# Fitting a nanobody to a Leviviricetes coat protein

How does a binder grip a surface that is part charged, part polar and part greasy? This site on a Leviviricetes coat protein is mostly strands, mixing arginines and threonines with an isoleucine and a leucine. Burying its polar groups costs water contacts that the binder must repay.

Target: MLGNTLTFTVNGSAVTLTRIRDDNYSSEYRLRTTTDEYRAFVRNSNYADKKRPGRSVDRHQIEFTREVFPVAPATVSFIRKSYLTLENDKGDSVTEPVFMASALCNAATASTNALLTSVINNEA

Starting nanobody: EVQLVESGGGQVETGGSLRLSCQASGSTSSIEVTAWFRQRPGKEREFVATIIVKDGSTTYGSSVKGRFTISRDNAKSTVYLQMNSLKPEDTAVYYCYADWYKDYSWGQGTQVTVSS

Folding the sequences together gives this model.
Amino acid sequence: MLGNTLTFTVNGSAVTLTRIRDDNYSSEYRLRTTTDEYRAFVRNSNYADKKRPGRSVDRHQIEFTREVFPVAPATVSFIRKSYLTLENDKGDSVTEPVFMASALCNAATASTNALLTSVINNEA
Amino acid sequence: EVQLVESGGGQVETGGSLRLSCQASGSTSSIEVTAWFRQRPGKEREFVATIIVKDGSTTYGSSVKGRFTISRDNAKSTVYLQMNSLKPEDTAVYYCYADWYKDYSWGQGTQVTVSS
Repeated sequence: MLGNTLTFTVNGSAVTLTRIRDDNYSSEYRLRTTTDEYRAFVRNSNYADKKRPGRSVDRHQIEFTREVFPVAPATVSFIRKSYLTLENDKGDSVTEPVFMASALCNAATASTNALLTSVINNEA
Repeated sequence: EVQLVESGGGQVETGGSLRLSCQASGSTSSIEVTAWFRQRPGKEREFVATIIVKDGSTTYGSSVKGRFTISRDNAKSTVYLQMNSLKPEDTAVYYCYADWYKDYSWGQGTQVTVSS
């Protein structure tokens, strides 16, 4: 079972979310202030791979979401979401898929978020 | 709706103790989690401790673990923060936070000052 908190560093500031719901396969964390709301979700599921009969795939996802409340004259929030999804074949190593996910995260954030910055500006 | 009122703040010498209280009023039966945050001078608000209503489990920020204890009295709808072995760097405004899924509340805060 994951712990009672998750902490994310957003542009140098630590944001600690507290767990508000959970079940056997998922958990939800939240911190809400007068200016914004942070949510995080952890989800574990599986599915049968239609292209490889007999193969079950485990799916794991971490979501981090921020709603920024409007400041007058604006009336609509901004929503910012990020997801990390890991998939592994059932019965495979539980460490090798973590290496793949770590490699993705490292590449995305390297050189002061260079890849993330390129992608958000529609470079491909 | 839930209103939160902190009390028990004050001035204390290094090494001393204080007990903060967070009294909840209103529709308190729906609260899912209660937490303490603090804002030190010139710093952003930071997590201190939380207690989960469902199972009473607790979690602490690394700077206070072993020195602070969060607890809850369901009959009084009150959450406490027992602060022991206080240090000057614990000087802050301490805020109570409660969350019940569709809504949330913050207290106004209570000042804790730890003198050398």

All complexes here are computer models, so every binding outcome is a prediction rather than a measurement. Numbering runs sequentially along each chain, not by an antibody scheme. Mutations are always in the nanobody, and each mutant is compared with the parent, the best design so far.

## 1. I52->S + S57->Y

In CDR2, I52 packs against target N4 and S57 hydrogen-bonds to it. What does I52->S + S57->Y do?

Result: Predicted affinity falls sharply, and no reliable pose emerges. Serine may leave a gap or tyrosine may crowd target N4; the pair cannot separate these explanations.

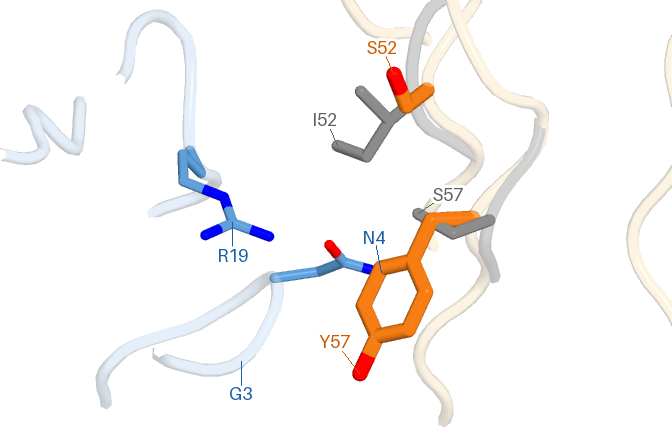
I52->S + S57->Y overlaid on the parent's pose near target G3, N4 and R19, with old side chains gray, new ones orange and target residues blue. These views use one predicted model apiece and draw its polar contacts as dashes; the text goes by what most predictions agree on, which may be fewer bonds.

## 2. I52->Q

I52 offers target N4 only a nonpolar surface. How does I52->Q compare?

Result: The modelled interface improves, making this the parent. Q52 still packs against target N4 and adds a hydrogen bond to the target's R19 backbone, while binder V33 gains packing on target T18. Glutamine probably supplies both reach and a polar tip.

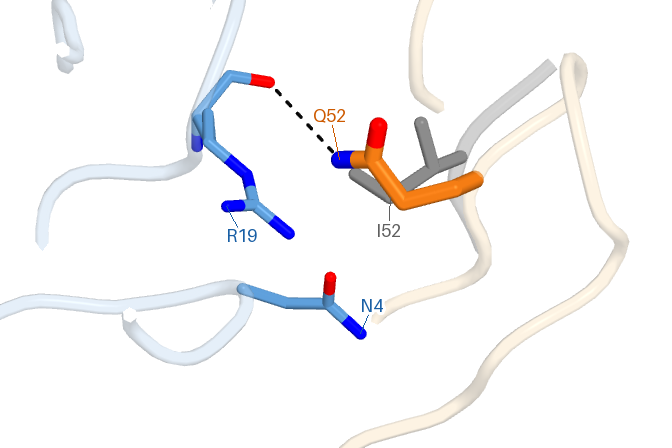
I52->Q beside target N4 and R19.

## 3. A35->L + Y101->M + Y104->H

A35 in CDR1 grazes target T18. In CDR3, Y101 packs and hydrogen-bonds with target R21 and bonds through its backbone to target R30; Y104 lies against target R32 and T33, bonding to the latter's backbone. What follows from replacing all three?

Result: The modelled interface deteriorates badly, leaving no trustworthy pose. Crowding at 35 or lost tyrosine contacts could be responsible.

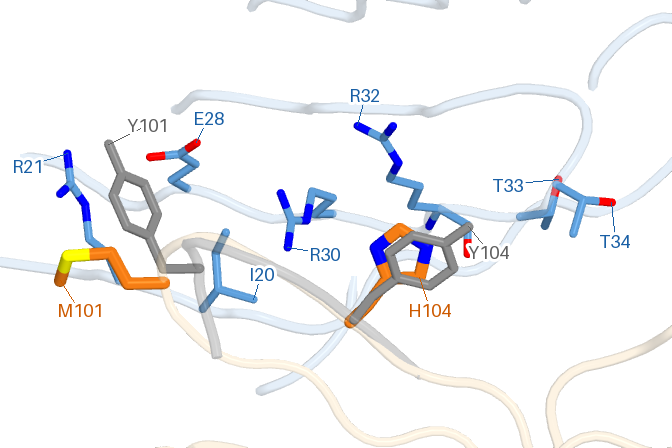
Y101->M + Y104->H on the parent's pose, near target R21, R30, R32 and T33.

## 4. A35->S + Y101->N

With A35 skimming target T18 and Y101 engaging target R21 and R30, how do two small polar replacements fare?

Result: Predicted affinity rises, and both mutations carry forward. S35 still only skims target T18. N101 keeps the hydrogen bonds but packs on target I20 instead of R21. The ring appears dispensable, though neither mutation can claim the gain alone.

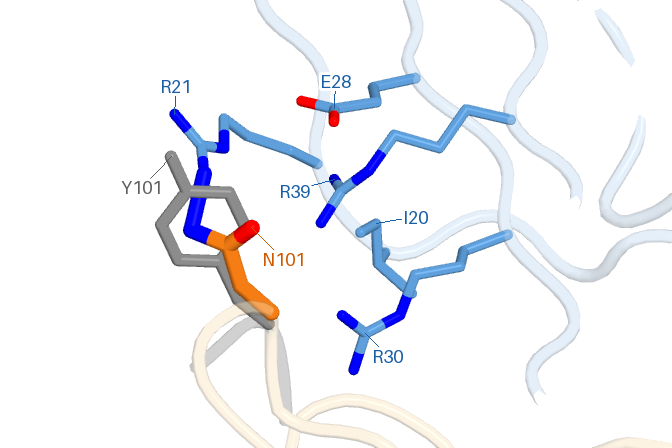
Y101->N near target I20, R21 and R30.

## 5. D55->S + W100->L + N101->Q

D55 in CDR2 and W100 in CDR3 make no lasting target contact, while N101 meets target I20, R21 and R30. What does this combination do?

Result: The modelled interface improves, giving a new parent. Q101 retains the earlier contacts, adding packing on target R21 and a hydrogen bond to the target's I20 backbone. S55 and L100 make no steady contact, and binder K54 loses its salt bridge to target D22. Glutamine's extra reach may help, but its contribution is not isolated.

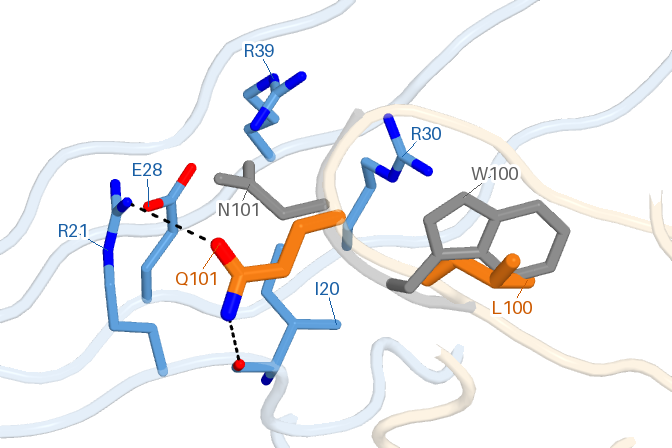
W100->L + N101->Q near target I20, R21 and R30.

## 6. S35->E + S57->D + Y97->S

S35 brushes target T18, and S57 bonds to target N4. Y97 in CDR3 packs on target L31 and hydrogen-bonds to the target's R32 backbone. What happens with two acids and a serine?

Result: Predicted affinity drops steeply, with no dependable pose. Buried charge or the missing ring could each be costly.

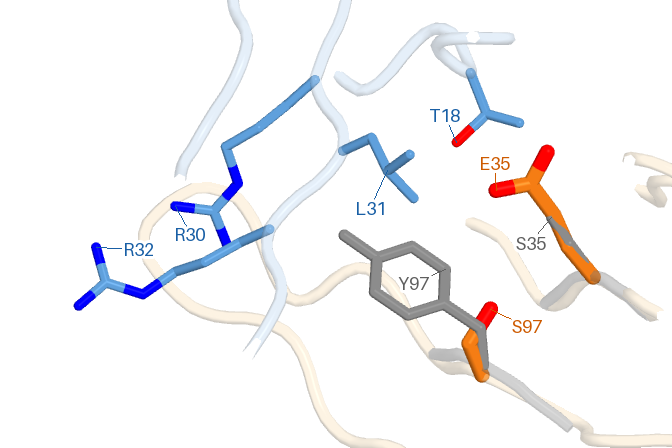
S35->E + Y97->S on the parent's pose, near target T18, L31 and R32.

## 7. V33->H + D103->T + Y104->E

V33 in CDR1 packs on target T18, D103 in CDR3 bonds through its backbone to target R30, and Y104 covers target R32 and T33. How does the triple mutant fare?

Result: No convincing pose forms, and the modelled interface deteriorates greatly. Lost aromatic packing is one possible cause, a poorly fitting histidine another.

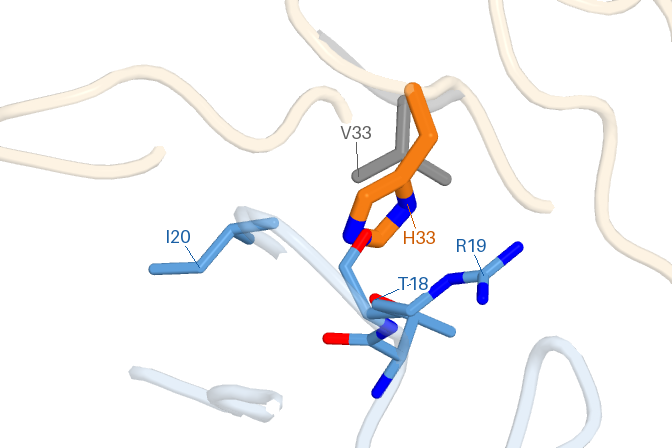
V33->H on the parent's pose, near target T18, R19 and I20.

## 8. Q101->M

Q101 packs and hydrogen-bonds with target I20 and R21, and its backbone bonds to target R30. What does similarly sized methionine do?

Result: Predicted affinity holds about level, and the parent stays. M101 keeps the packing and backbone bond but loses both side-chain hydrogen bonds, suggesting that these add little net benefit. Mutant 3's loss therefore more likely involves its other mutations.

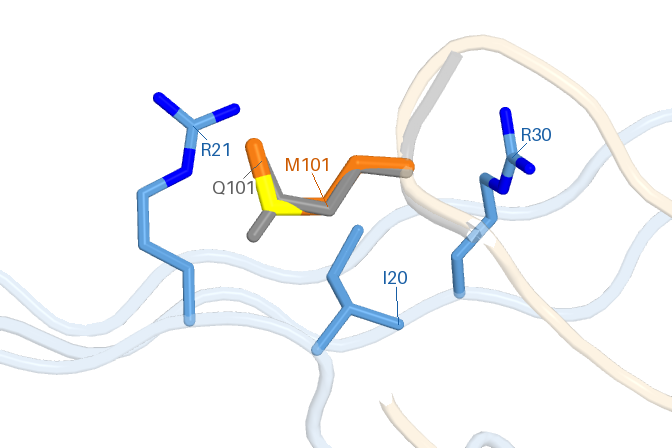
Q101->M beside target I20, R21 and R30.

## 9. E32->G

E32 in CDR1 makes only glancing contact with target I20. What does removing its side chain do?

Result: The modelled interface is essentially unchanged in quality, so E32 remains. G32 has no steady contact, and packing is lost between binder V33 and target T18, and between binder Q101 and target R21. These contacts seem expendable.

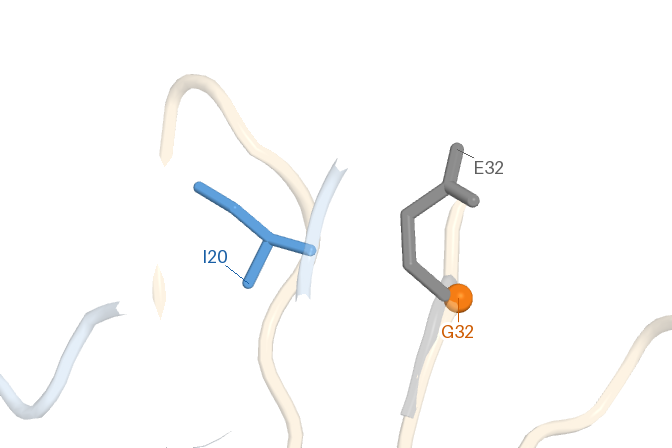
E32->G beside target I20.

## 10. T50->Y + Y104->D

T50 in CDR2 rests on target T18, and Y104 on target R32 and T33. What comes of enlarging one and making the other acidic?

Result: Predicted affinity plunges, and the pose is uncertain. Tyrosine may not fit at 50, while aspartate probably cannot replace the broad ring at 104.

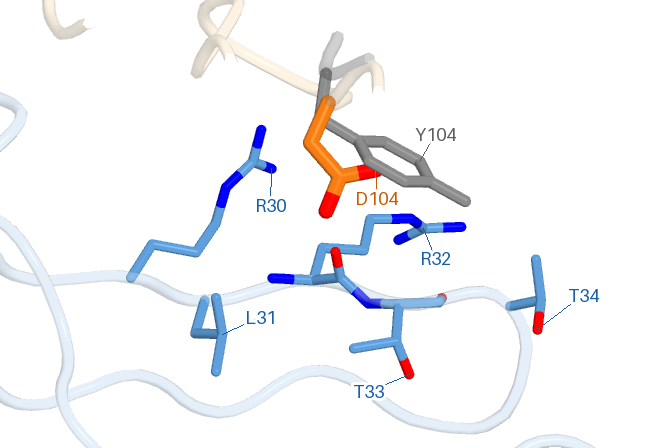
Y104->D on the parent's pose, near target R32 and T33.

## 11. Q52->A

In this parent, Q52's steady contact is its hydrogen bond to the target's R19 backbone. How does alanine compare?

Result: The modelled interface deteriorates markedly. A52 only brushes target N4, and the bond is gone. Since isoleucine also trails glutamine, both length and polarity seem useful.

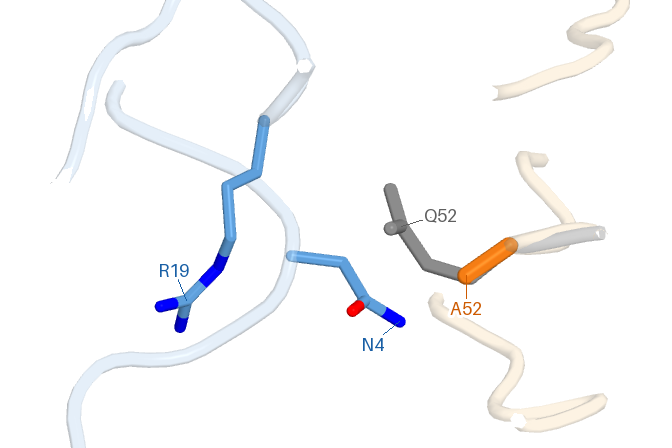
Q52->A beside target N4 and R19.

## 12. T50->L + Q52->W

T50 packs on target T18, and Q52 bonds to the target's R19 backbone. What do larger, hydrophobic residues do here?

Result: Predicted affinity falls a long way, with no credible pose. Crowding, loss of the glutamine's bond, or both may explain it.

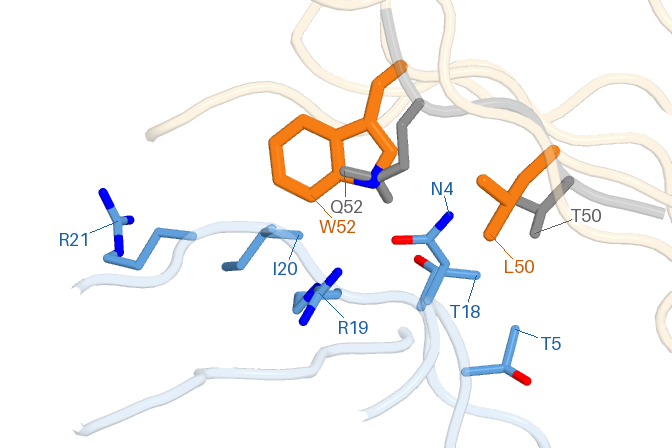
T50->L + Q52->W near target N4, T18 and R19.

## 13. Y97->F

Y97 touches target L31 and bonds to the target's R32 backbone. What happens when only its hydroxyl is removed?

Result: The modelled interface deteriorates severely, and no reliable pose remains. Phenylalanine keeps the ring, so the hydroxyl's hydrogen bond is probably a key anchor.

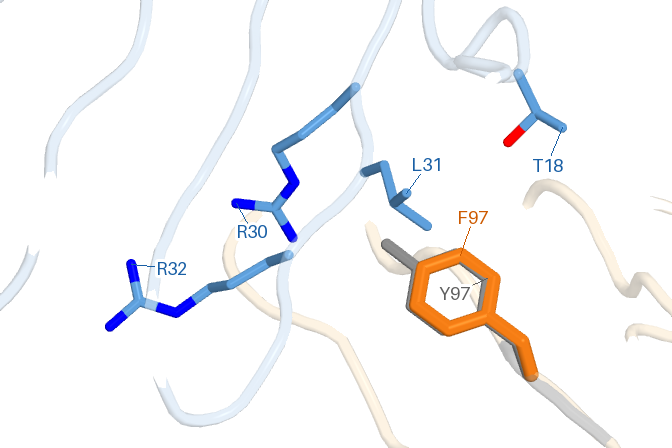
Y97->F on the parent's pose, near target L31 and R32.

## 14. T58->Y

T58 in CDR2 has only slight contact with target N4. What does a much larger side chain do?

Result: Predicted affinity hardly moves, and the parent is kept. Y58 likewise just grazes target N4, so the ring probably points away from the interface.

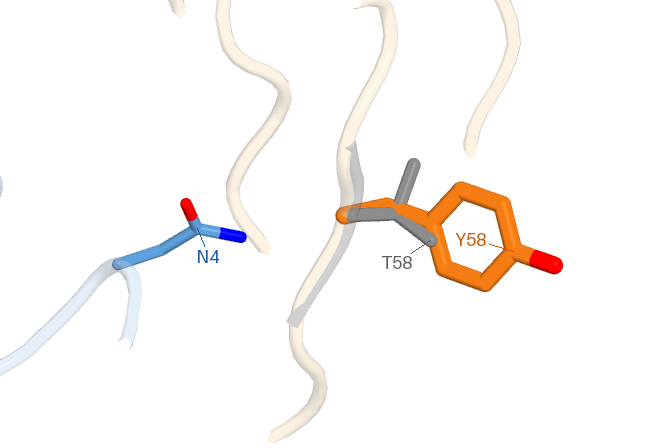
T58->Y beside target N4.

## 15. Y97->V

Y97 spans target L31 and the R32 backbone. How does compact, nonpolar valine compare?

Result: Predicted affinity is far lower, without a settled pose. Valine, like phenylalanine, cannot supply the side-chain hydrogen bond, which fits the idea that hydrophobic packing alone is insufficient.

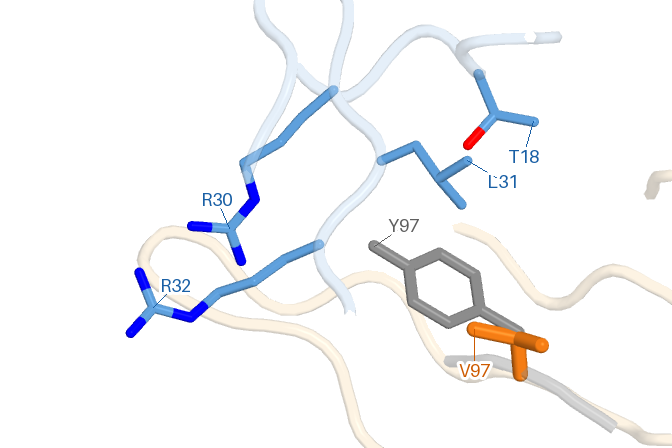
Y97->V on the parent's pose, near target L31 and R32.

## 16. S57->Y + Y104->T

S57 bonds to target N4, while Y104 engages target R32 and T33. What follows when one site gains a tyrosine and the other loses one?

Result: The modelled interface deteriorates drastically, leaving the pose in doubt. Both replacements keep a hydroxyl but probably misplace it; either could cause the loss.

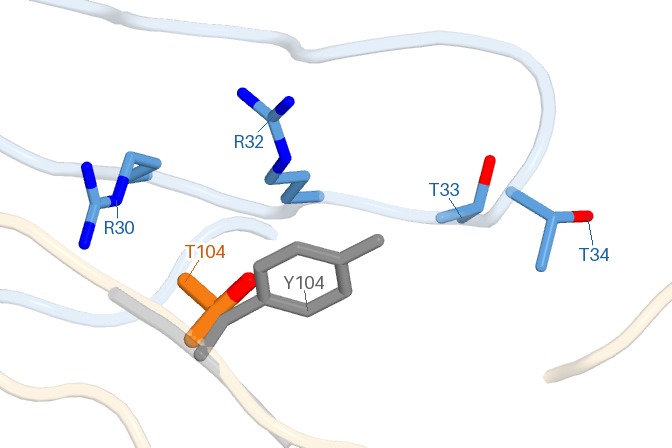
Y104->T near target R30, R32, T33 and T34.

## 17. Y104->R

Y104 packs against target R32 and T33 and bonds to the T33 backbone. What does arginine, also long and able to hydrogen-bond, do?

Result: Predicted affinity falls heavily, with no dependable pose. Repulsion from target arginines may contribute. However, every mutant lacking Y104 fares poorly whatever the replacement's charge, which points to the tyrosine's own fit.

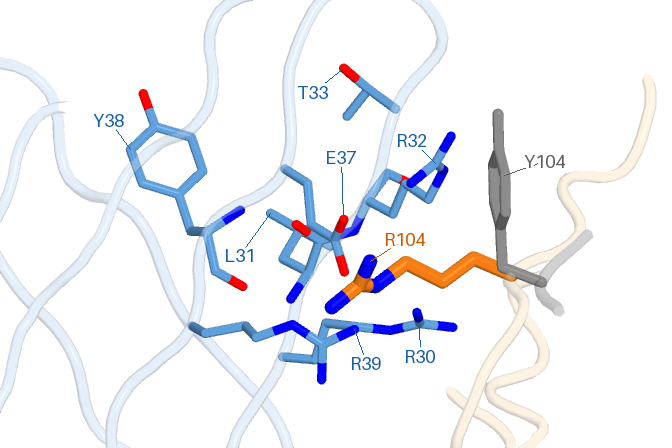
Y104->R on the parent's pose, near target R30, R32, T33 and R39.

## What this target wants

The best design is mutant 5, carrying A35->S + I52->Q + D55->S + W100->L + Y101->Q. Its predicted affinity is far above the starting design's, and its interface is modelled with confidence.

Final nanobody: EVQLVESGGGQVETGGSLRLSCQASGSTSSIEVTSWFRQRPGKEREFVATIQVKSGSTTYGSSVKGRFTISRDNAKSTVYLQMNSLKPEDTAVYYCYADLQKDYSWGQGTQVTVSS

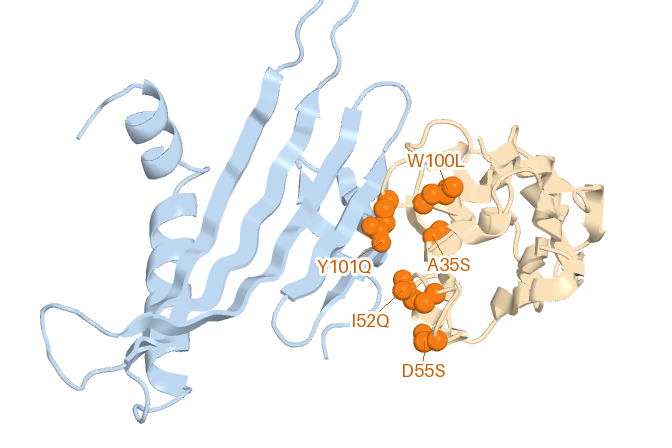
The final complex, with the target pale blue, the binder pale orange and side chains that differ from the start as orange spheres.

The predictions favor side chains that reach the target's backbone: glutamine at binder position 52 for target R19, tyrosine at 97 for target R32, and tyrosine at 104 for target T33. Single mutations support each. Position 101 accepts glutamine or methionine, both long enough to lie against target I20 and R21.

Other binder contacts persist but are untested by mutation. F37 and W106 pack on target L31, F47 covers target T5 and T16, E44 and T59 hydrogen-bond to target S13 and N4 respectively, and D99 forms a salt bridge with target R30.

The models argue against shortening Q52, removing Y97's hydroxyl or replacing Y104. They also lean toward small residues at binder positions 35, 50 and 57, although bulkier or charged ones are tested only in combinations. Binder positions 32 and 58 tolerate the changes tried, with no predicted gain.